# Design review: a nanobody against a nuclear transport factor 2 family protein

The target was a nuclear transport factor 2 family protein from Actinomycetes, possibly a single domain of it.

Target sequence: MDGSEQANTFFKISQLYARQTQAIDEGDIAQYSNTFALQAVIVNTANNSRLIGRDTIHSVAMDNFVARKAIRLQSRHFMFTPLIRYLDNGLIGASSRVLIMQILRHGFASILASVICDDIIVCGAGHEPTIQFRTISLSG

Starting nanobody, numbered sequentially: QVQLVESGGGLVQAGGSLRLSCAASGSIFSKFAMGWYRQAPGKQRELVAAISVDGEAYYADSVKGRFTLSRDNAKNTVYLQMNSLKPEDTAVYYCNVPLGGGYWGQGTQVTVSS

Predicted complex (target, then binder):
Amino acid sequence: MDGSEQANTFFKISQLYARQTQAIDEGDIAQYSNTFALQAVIVNTANNSRLIGRDTIHSVAMDNFVARKAIRLQSRHFMFTPLIRYLDNGLIGASSRVLIMQILRHGFASILASVICDDIIVCGAGHEPTIQFRTISLSG
Amino acid sequence: QVQLVESGGGLVQAGGSLRLSCAASGSIFSKFAMGWYRQAPGKQRELVAAISVDGEAYYADSVKGRFTLSRDNAKNTVYLQMNSLKPEDTAVYYCNVPLGGGYWGQGTQVTVSS
């Protein structure tokens, strides 16, 4: 793979994560869920939970946003530069560190969690990249 | 690592009370905002109550005046006191931190008989 193709792929994945993190923090749950494939799976190894399918991912994210709004809690997801691996058949592995912060009324902020997201991404020609499989683990 | 464990469910007659607990463990960060959700068979999951780090609380209209949240910071635990229970309160109750995509555990079953 030449450097131009690698740079373009990295740009697309970086934009995917920018759209995703902005969307979940701002409550654009449709845009958030659309960053995942229709049958995407999210596994959180910290609590052994699984979300299967875009509709479930959307429903849980919406419930969480409703709760945050009800108690005037804002979230901030800071997703750091991914480490990219090129897999077979146009699949891409991406590993990123994420800081999740809670921002309270009057601007006080605290870190909730430092996590690692390990993603399998479909990035085909002519299509926006989507996440097929996400594994979330806590560092530590 | 943050782990949340729900407990305190059970079978109770209408008009009775239960206290649910949500204990956080393994965290190196202090208090969390916490939400209690419930899901009855064949129904969509709904937010029942939530509490911020600053102690600001929310209650769904269906439970106001009957349910009360409290925190015990020494035990990293949030409690949901449920009084005057009705058959329509029957559900699996889940606690969760309402940040990120969120995840659901097994929950704790509450059954209110008429």
């Amino acid at each position: 793979m030449d450097g131009s193709e690698q740079a373009n792929t990295f740009f697309k994945i970086s934009q995917l994560y920018a759209r995703q993190t902005q969307a979940i923090d701002e409550g654009d749950i449709a845009q958030y869920s659309n960053t995942f494939a229709l049958q995407a799976v999210i596994v959180n190894t910290a609590n052994n939970s699984r979300l299967i399918g875009r509709d479930t991912i959307h429903s849980v994210a919406m419930d969480n946003f409703v709760a945050r709004k009800a108690i005037r809690l804002q979230s901030r997801h800071f997703m750091f530069t991914p480490l990219i691996r090129y897999l077979d058949n146009g699949l891409i592995g991406a590993s990123s560190r994420v800081l999740i912060m809670q921002i309270l009324r009057h601007g006080f902020a605290s870190i909730l969690a430092s996590v690692i997201c390990d993603d399998i991404i479909v990035c085909g020609a002519g299509h926006e990249p989507t996440i097929q499989f996400r594994t979330i683990s806590l560092s530590g | 690592q943050v782990q949340l464990v729900e407990s305190g469910g059970g079978l109770v007659q209408a008009g009775g009370s239960l206290r649910l607990s949500c204990a956080a463990s393994g965290s190196i960060f202090s208090k969390f905002a916490m939400g209690w959700y419930r899901q009855a068979p064949g129904k969509q999951r709904e937010l029942v109550a939530a509490i911020s780090v600053d102690g600001e609380a929310y209650y769904a209209d269906s439970v106001k005046g009957r349910f009360t949240l409290s925190r015990d910071n020494a035990k990293n635990t949030v409690y949901l006191q449920m009084n005057s229970l009705k058959p329509e309160d029957t559900a699996v109750y889940y606690c969760n931190v309402p940040l990120g995509g969120g995840y659901w555990g097994q929950g704790t079953q509450v059954t209110v008989s008429s």

All structures and outcomes here were computed from models of the binding interface, not measured.

## 1. F29G, A50Y, G100Y

In the starting nanobody, the first baseline, A50 packed against target I71, G100 grazed target I24, N64, R68 and H77, and F29 had no consistent partner. The predicted effect was strongly negative. No reliable pose emerged, so contacts could not explain the loss.

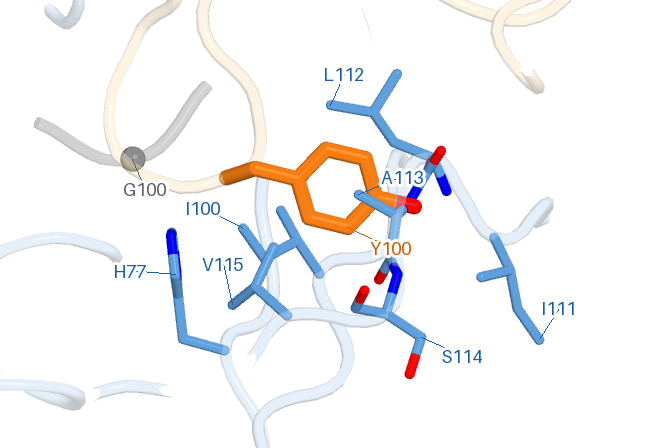
G100Y on the baseline pose, with the old residue gray, the new one orange and target residues, including H77, I100 and L112, blue. Here and below, any dashes link polar atoms that lie close in one sampled model; the text goes by what most predictions agree on, which may be fewer bonds.

## 2. S52T, V97F, G100S

Binder S52 rested on target I71, while V97 and G100 made only glancing contacts, including with target N64. The design scored below the baseline. T52 kept its partner, and F97 and S100 remained loosely engaged. Binder Y37 and L47 lost contacts with target D63 and V66, suggesting a disturbed fit between framework and target helix.

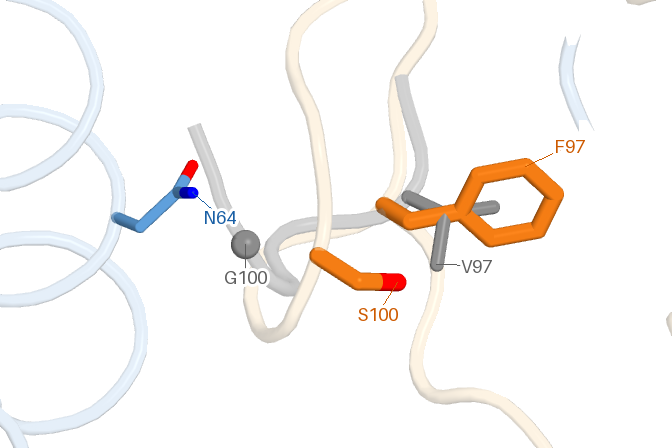
G100S and V97F near target N64, with the baseline overlaid on the new pose.

## 3. A33I, P98F

Binder A33 skimmed target I71, L73 and Q102. P98, in CDR3, lay against target N64, A67 and R68, with a backbone hydrogen bond to R68. The pair was predicted to destabilize the complex. Both larger side chains reached target L73, but the pose shifted, losing that bond and contacts made by binder K31, F32 and S52. Their bulk may have displaced the loops.

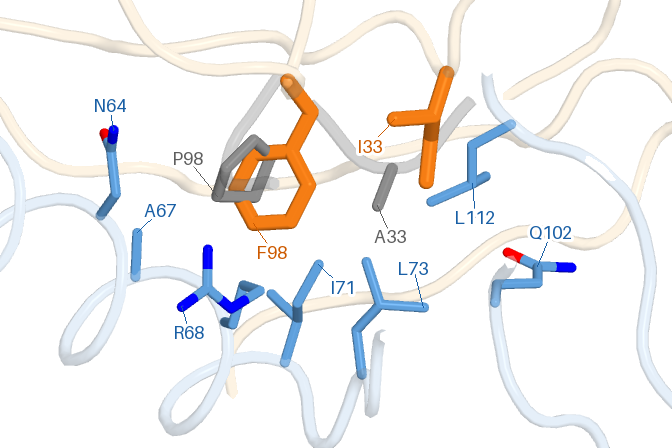
P98F and A33I among target A67, R68, I71, L73 and L112.

## 4. F32H, S52I, P98Q

Binder F32 touched target L112, while S52 and P98 met the target helix at I71 and N64, A67 and R68. This design was expected to be a much weaker binder. It had no dependable pose; putting polar groups at two nonpolar contacts may have contributed.

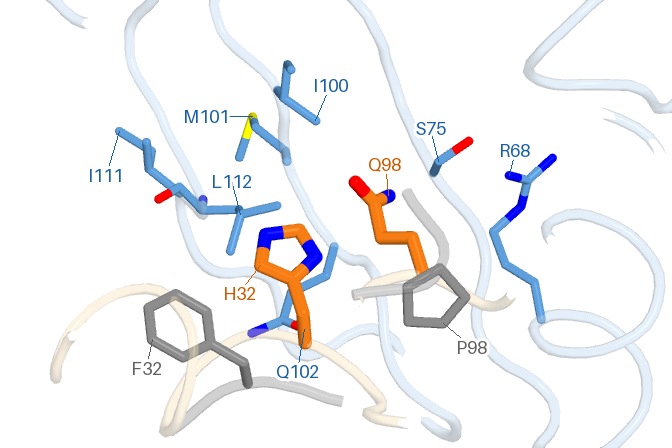
P98Q and F32H on the baseline pose, near target R68, Q102 and L112.

## 5. F29L, F32L, Y103V

Binder F32 and Y103 leaned on target L112 and N44, respectively, and F29 had no lasting contact. The substitutions were predicted to be harmful. L32 retained its partner, while V103 moved to target N47 and S49. The smaller side chains perhaps covered these surfaces less well.

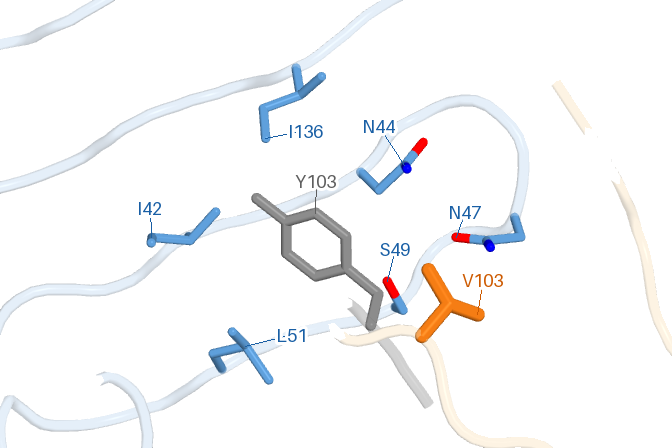
Y103V beside target N44, N47 and S49.

## 6. S52N, E56Y, Y58R

In CDR2, S52 and Y58 touched target I71 and A70, and E56 formed salt bridges with target R72 and R105. The design scored level with the baseline, which was kept. In a different pose, N52 hydrogen-bonded to target Q102 and S110, Y56 met target Q102 and L104, and R58 bonded to the target backbone at I71 and R72. These contacts plausibly offset the lost salt bridges.

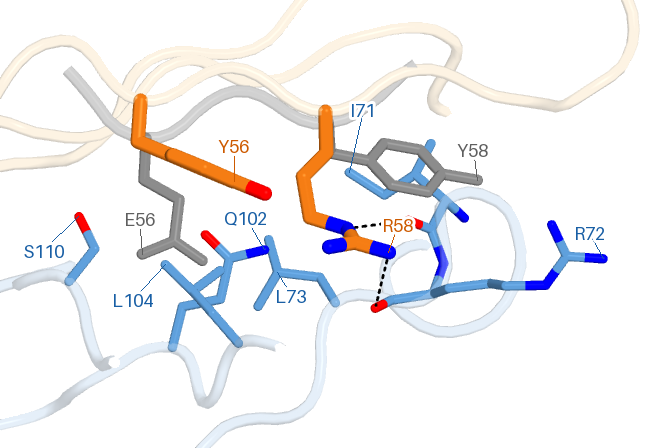
Y58R and E56Y near target I71, R72, Q102 and L104, with the baseline overlaid on the new pose.

## 7. Y58I, G102Y

Binder Y58 sat against target A70, and G102 brushed target L51, V60 and N64. The design scored far below the baseline. Its placement was uncertain, leaving crowding by the new tyrosine as only a possible explanation.

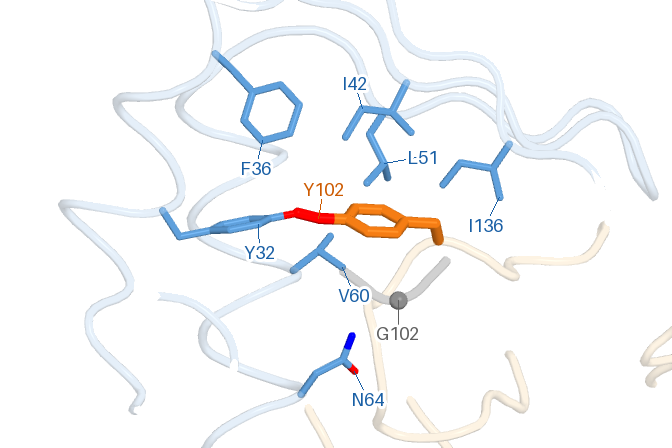
G102Y with target Y32, L51, V60 and N64.

## 8. F29M, F32K

Of these CDR1 phenylalanines, only F32 consistently touched the target, at L112. Replacing both was predicted to destabilize the complex severely. No trustworthy pose resulted, though a charged lysine would probably suit that leucine poorly.

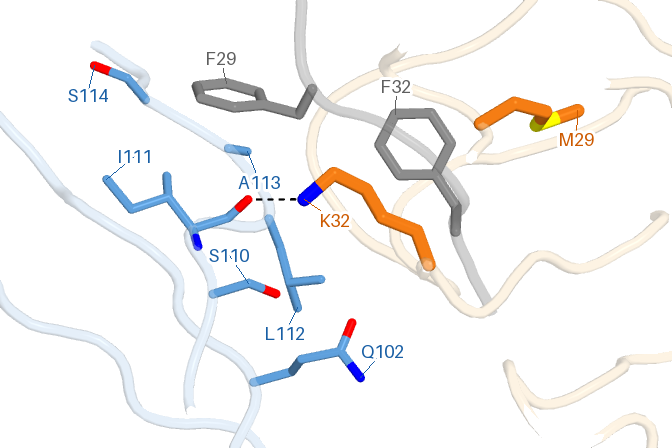
F32K and F29M with target Q102, I111 and L112.

## 9. F29L, G102N, Y103H

Binder Y103 packed against target N44, G102 lay loosely by target L51, V60 and N64, and F29 lacked a regular partner. The predicted effect was negative. N102 hydrogen-bonded to target N47 and H103 met target S49, but binder N96 and W104 lost their hold on target N64 and V60. Those losses apparently outweighed the new bond.

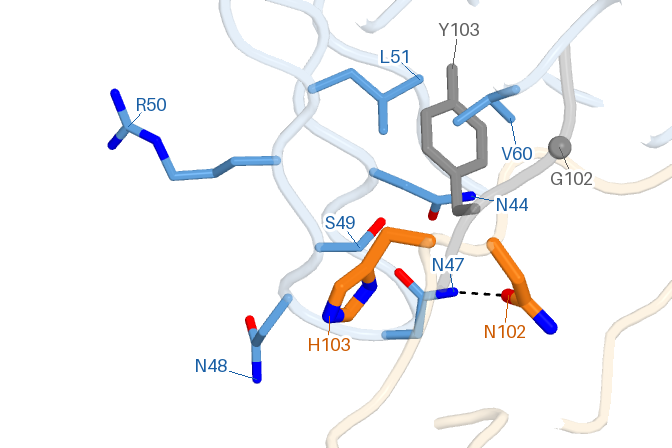
Y103H and G102N beside target N44, N47 and S49.

## 10. V97L, Y103N

Binder V97 only grazed target N64 and L112, whereas Y103 rested on target N44. A much weaker binder was expected from these substitutions. Without a reliable pose, the cause remained unresolved.

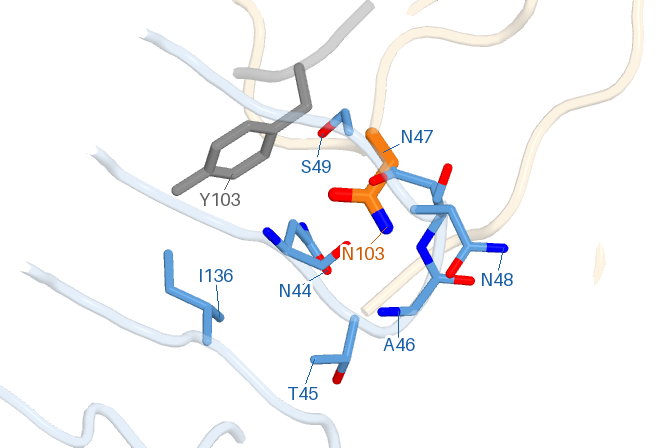
Y103N on the baseline pose, near target N44, A46 and N47.

## 11. P98I, L99M, Y103F

Binder L99 sat among target R68, L73, S75 and L112, with P98 against target N64, A67 and R68, and Y103 against target N44. The design scored above the baseline and replaced it.

M99 kept leucine's partners, reached target Q102 and made a backbone hydrogen bond to target N64, which lost its bond to binder N96. I98 touched target A67, and F103 target N47 and S49. Flexible methionine may have fitted this partly polar site better, although its contribution was not isolated.

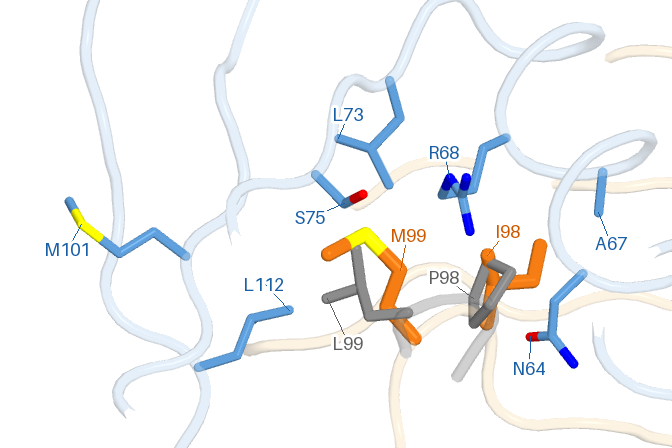
L99M and P98I among target N64, A67, R68, L73 and L112.

## 12. G100M, G101L, F103Y

In the new baseline, G100 had no stable partner, G101 skimmed target N44, N47 and S49, and F103 lay on the latter two. The substitutions were predicted to stabilize the complex and were carried forward.

L101 nestled among target Y32, L51, V60, A61 and N64. M100 reached target L138, and Y103 covered target N44, A46 and N47. Framework contacts rearranged, and binder I98 and M99 lost some packing. Filling a largely hydrophobic site that glycine could not reach probably helped, though all three changes came together.

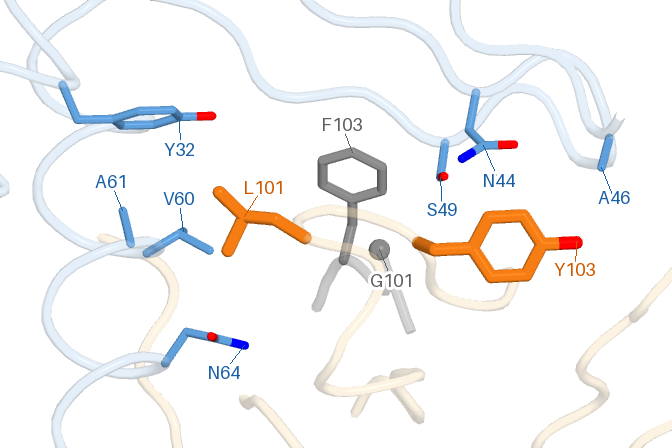
G101L and F103Y with target Y32, N44, A46, V60 and A61.

## 13. K31R, I98P

Binder K31 lightly touched target Q102 and L112. I98 packed against target R68 and bonded through its backbone to target N64. The predicted effect was positive, and this design became the baseline.

R31 remained peripheral, while P98 met target A67 and recovered its backbone bond to R68. Binder Y37 and R45 regained their hydrogen bond and salt bridge with target D63, and binder V2 formed a backbone bond with target A46. Proline's rigidity may have seated the remodelled loop better, though R31 could also have contributed.

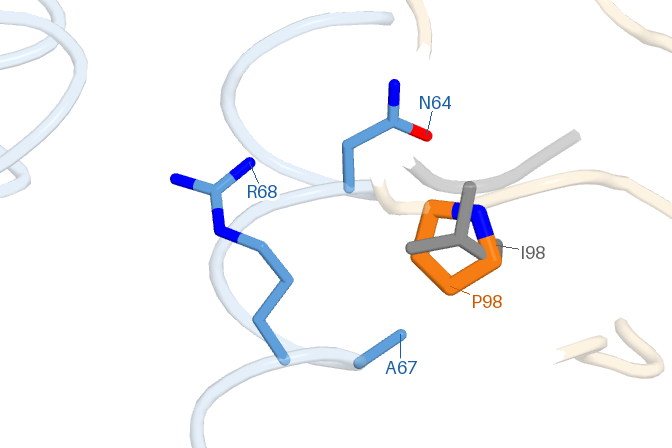
I98P beside target N64, A67 and R68.

## 14. S52T, M99Q

Binder S52 touched target I71, and M99 lay among target R68, L73, S75, Q102 and L112. The pair was predicted to be harmless but offered no clear gain, so the baseline stayed. T52 held its contact. Q99 retained target L73 and L112 and hydrogen-bonded to Q102, perhaps compensating for reduced packing and the lost salt bridge between binder E56 and target R72.

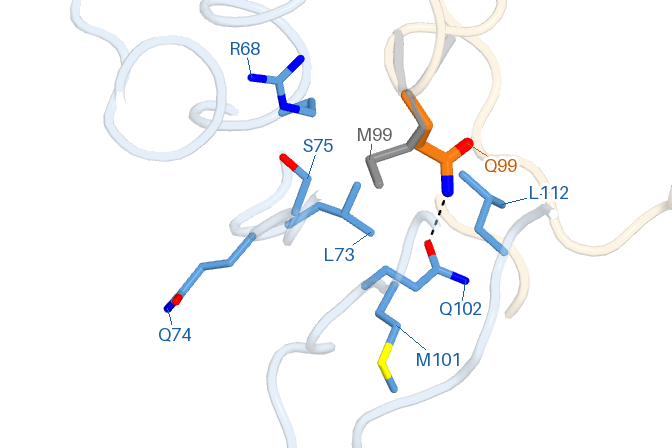
M99Q among target L73, Q102 and L112.

## 15. P98F, M99F, L101G

Binder P98 engaged target A67 and R68, and M99 filled the site around target L73. L101 packed against target L51, V60 and A61, with a backbone bond to N44. The changes were predicted to be very harmful.

F98 met target A67 and I71, F99 moved to target I100 and A113, and G101 offered only a backbone bond to target N64. Binder R45 and D54 lost their salt bridges. Oversized rings and the missing leucine were both plausible causes.

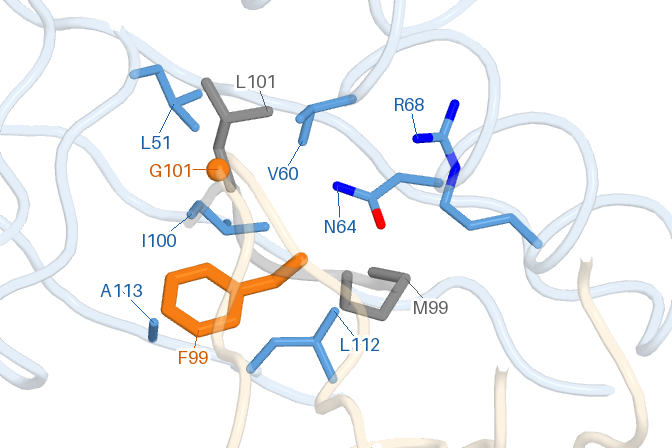
M99F and L101G with target L51, V60, N64, I100 and A113.

## 16. A50G, A57G, M99Y

Both binder alanines brushed target I71, while M99 occupied the site between target R68 and L112. This design scored far below the baseline. It gave no dependable pose. Tyrosine may have been too bulky, or the glycines may have loosened CDR2.

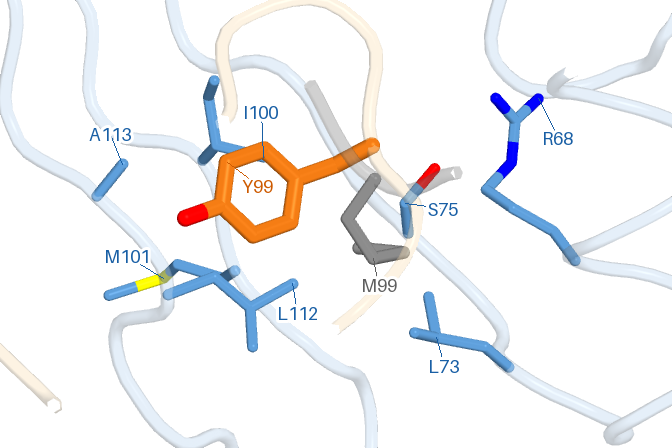
M99Y on the baseline pose, among target R68, L73, S75 and L112.

## 17. A33G, G102D, Y103M

Binder A33 grazed target I71 and L73, G102 made backbone bonds to target N47 and S49, and Y103 leaned on target N44. The predicted effect was sharply negative. D102 bonded to target S49 and packed against N44 and L51, while M103 scarcely engaged. Binder L101 gained target Y32 but lost N44 and V60, suggesting that the loop had been pushed out of place.

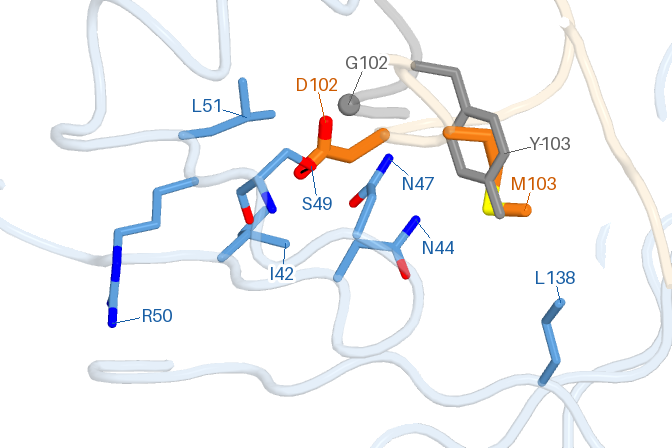
G102D and Y103M beside target N44, N47, S49 and L51.

## 18. D54G, Y58F, Y103R

Binder D54 formed a salt bridge with target R105, while Y58 and Y103 touched target A70 and N44. The predicted effect was roughly neutral, and the baseline was retained. F58 kept its partner and R103 reached target L51, but G54 disengaged and binder S52 and E56 lost contacts. The structure did not clearly explain why those losses cost so little.

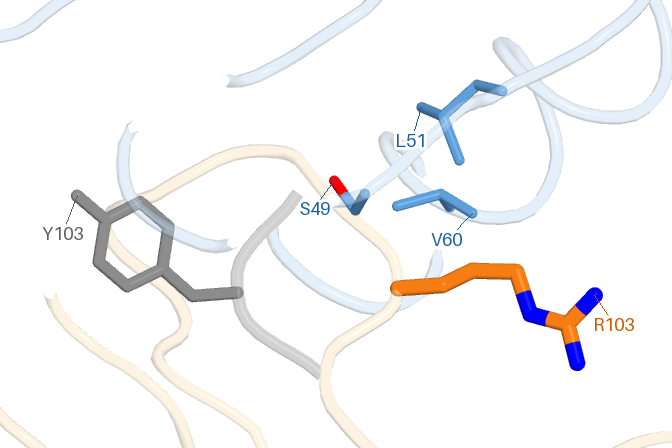
Y103R near target S49, L51 and V60, with the baseline overlaid on the new pose.

## What the predictions favored

Design 13 was the best overall, carrying K31R, L99M, G100M and G101L. It scored far above the start, with a confidently predicted interface.

Final sequence: QVQLVESGGGLVQAGGSLRLSCAASGSIFSRFAMGWYRQAPGKQRELVAAISVDGEAYYADSVKGRFTLSRDNAKNTVYLQMNSLKPEDTAVYYCNVPMMLGYWGQGTQVTVSS

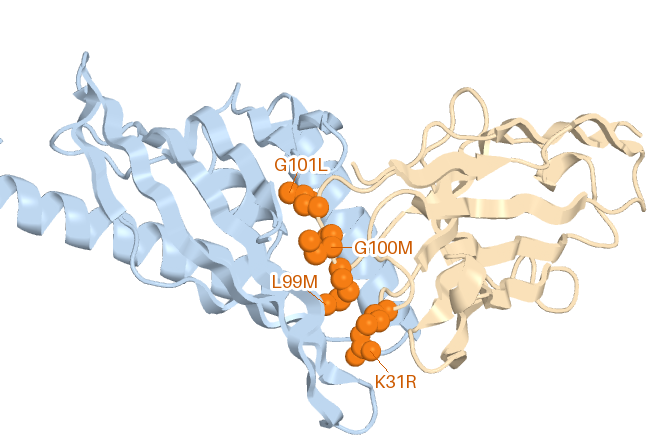
The final complex, with the target pale blue, the binder pale orange and side chains that differ from the start as orange spheres.

CDR3 carried much of the modelled interface. The predictions favored proline at 98 against the target helix and a flexible, unbranched methionine or glutamine at 99. They also favored methionine at 100, against target I100 and A113, and leucine at 101, against target L51, V60 and A61. Glycine suited 102, and tyrosine suited 103, although phenylalanine and arginine were tolerated there in combination.

Support came from binder F32 on target L112, and from framework Y37, R45, L47 and W104 around target D63. CDR2's acidic residues complemented target R72 and R105 but appeared replaceable.

Because substitutions always came in groups, individual preferences remained inferences. With that caveat, the predictions argued against aromatic rings at 97 through 100, replacing F32 or G102, and loosening the framework's hold on the target helix.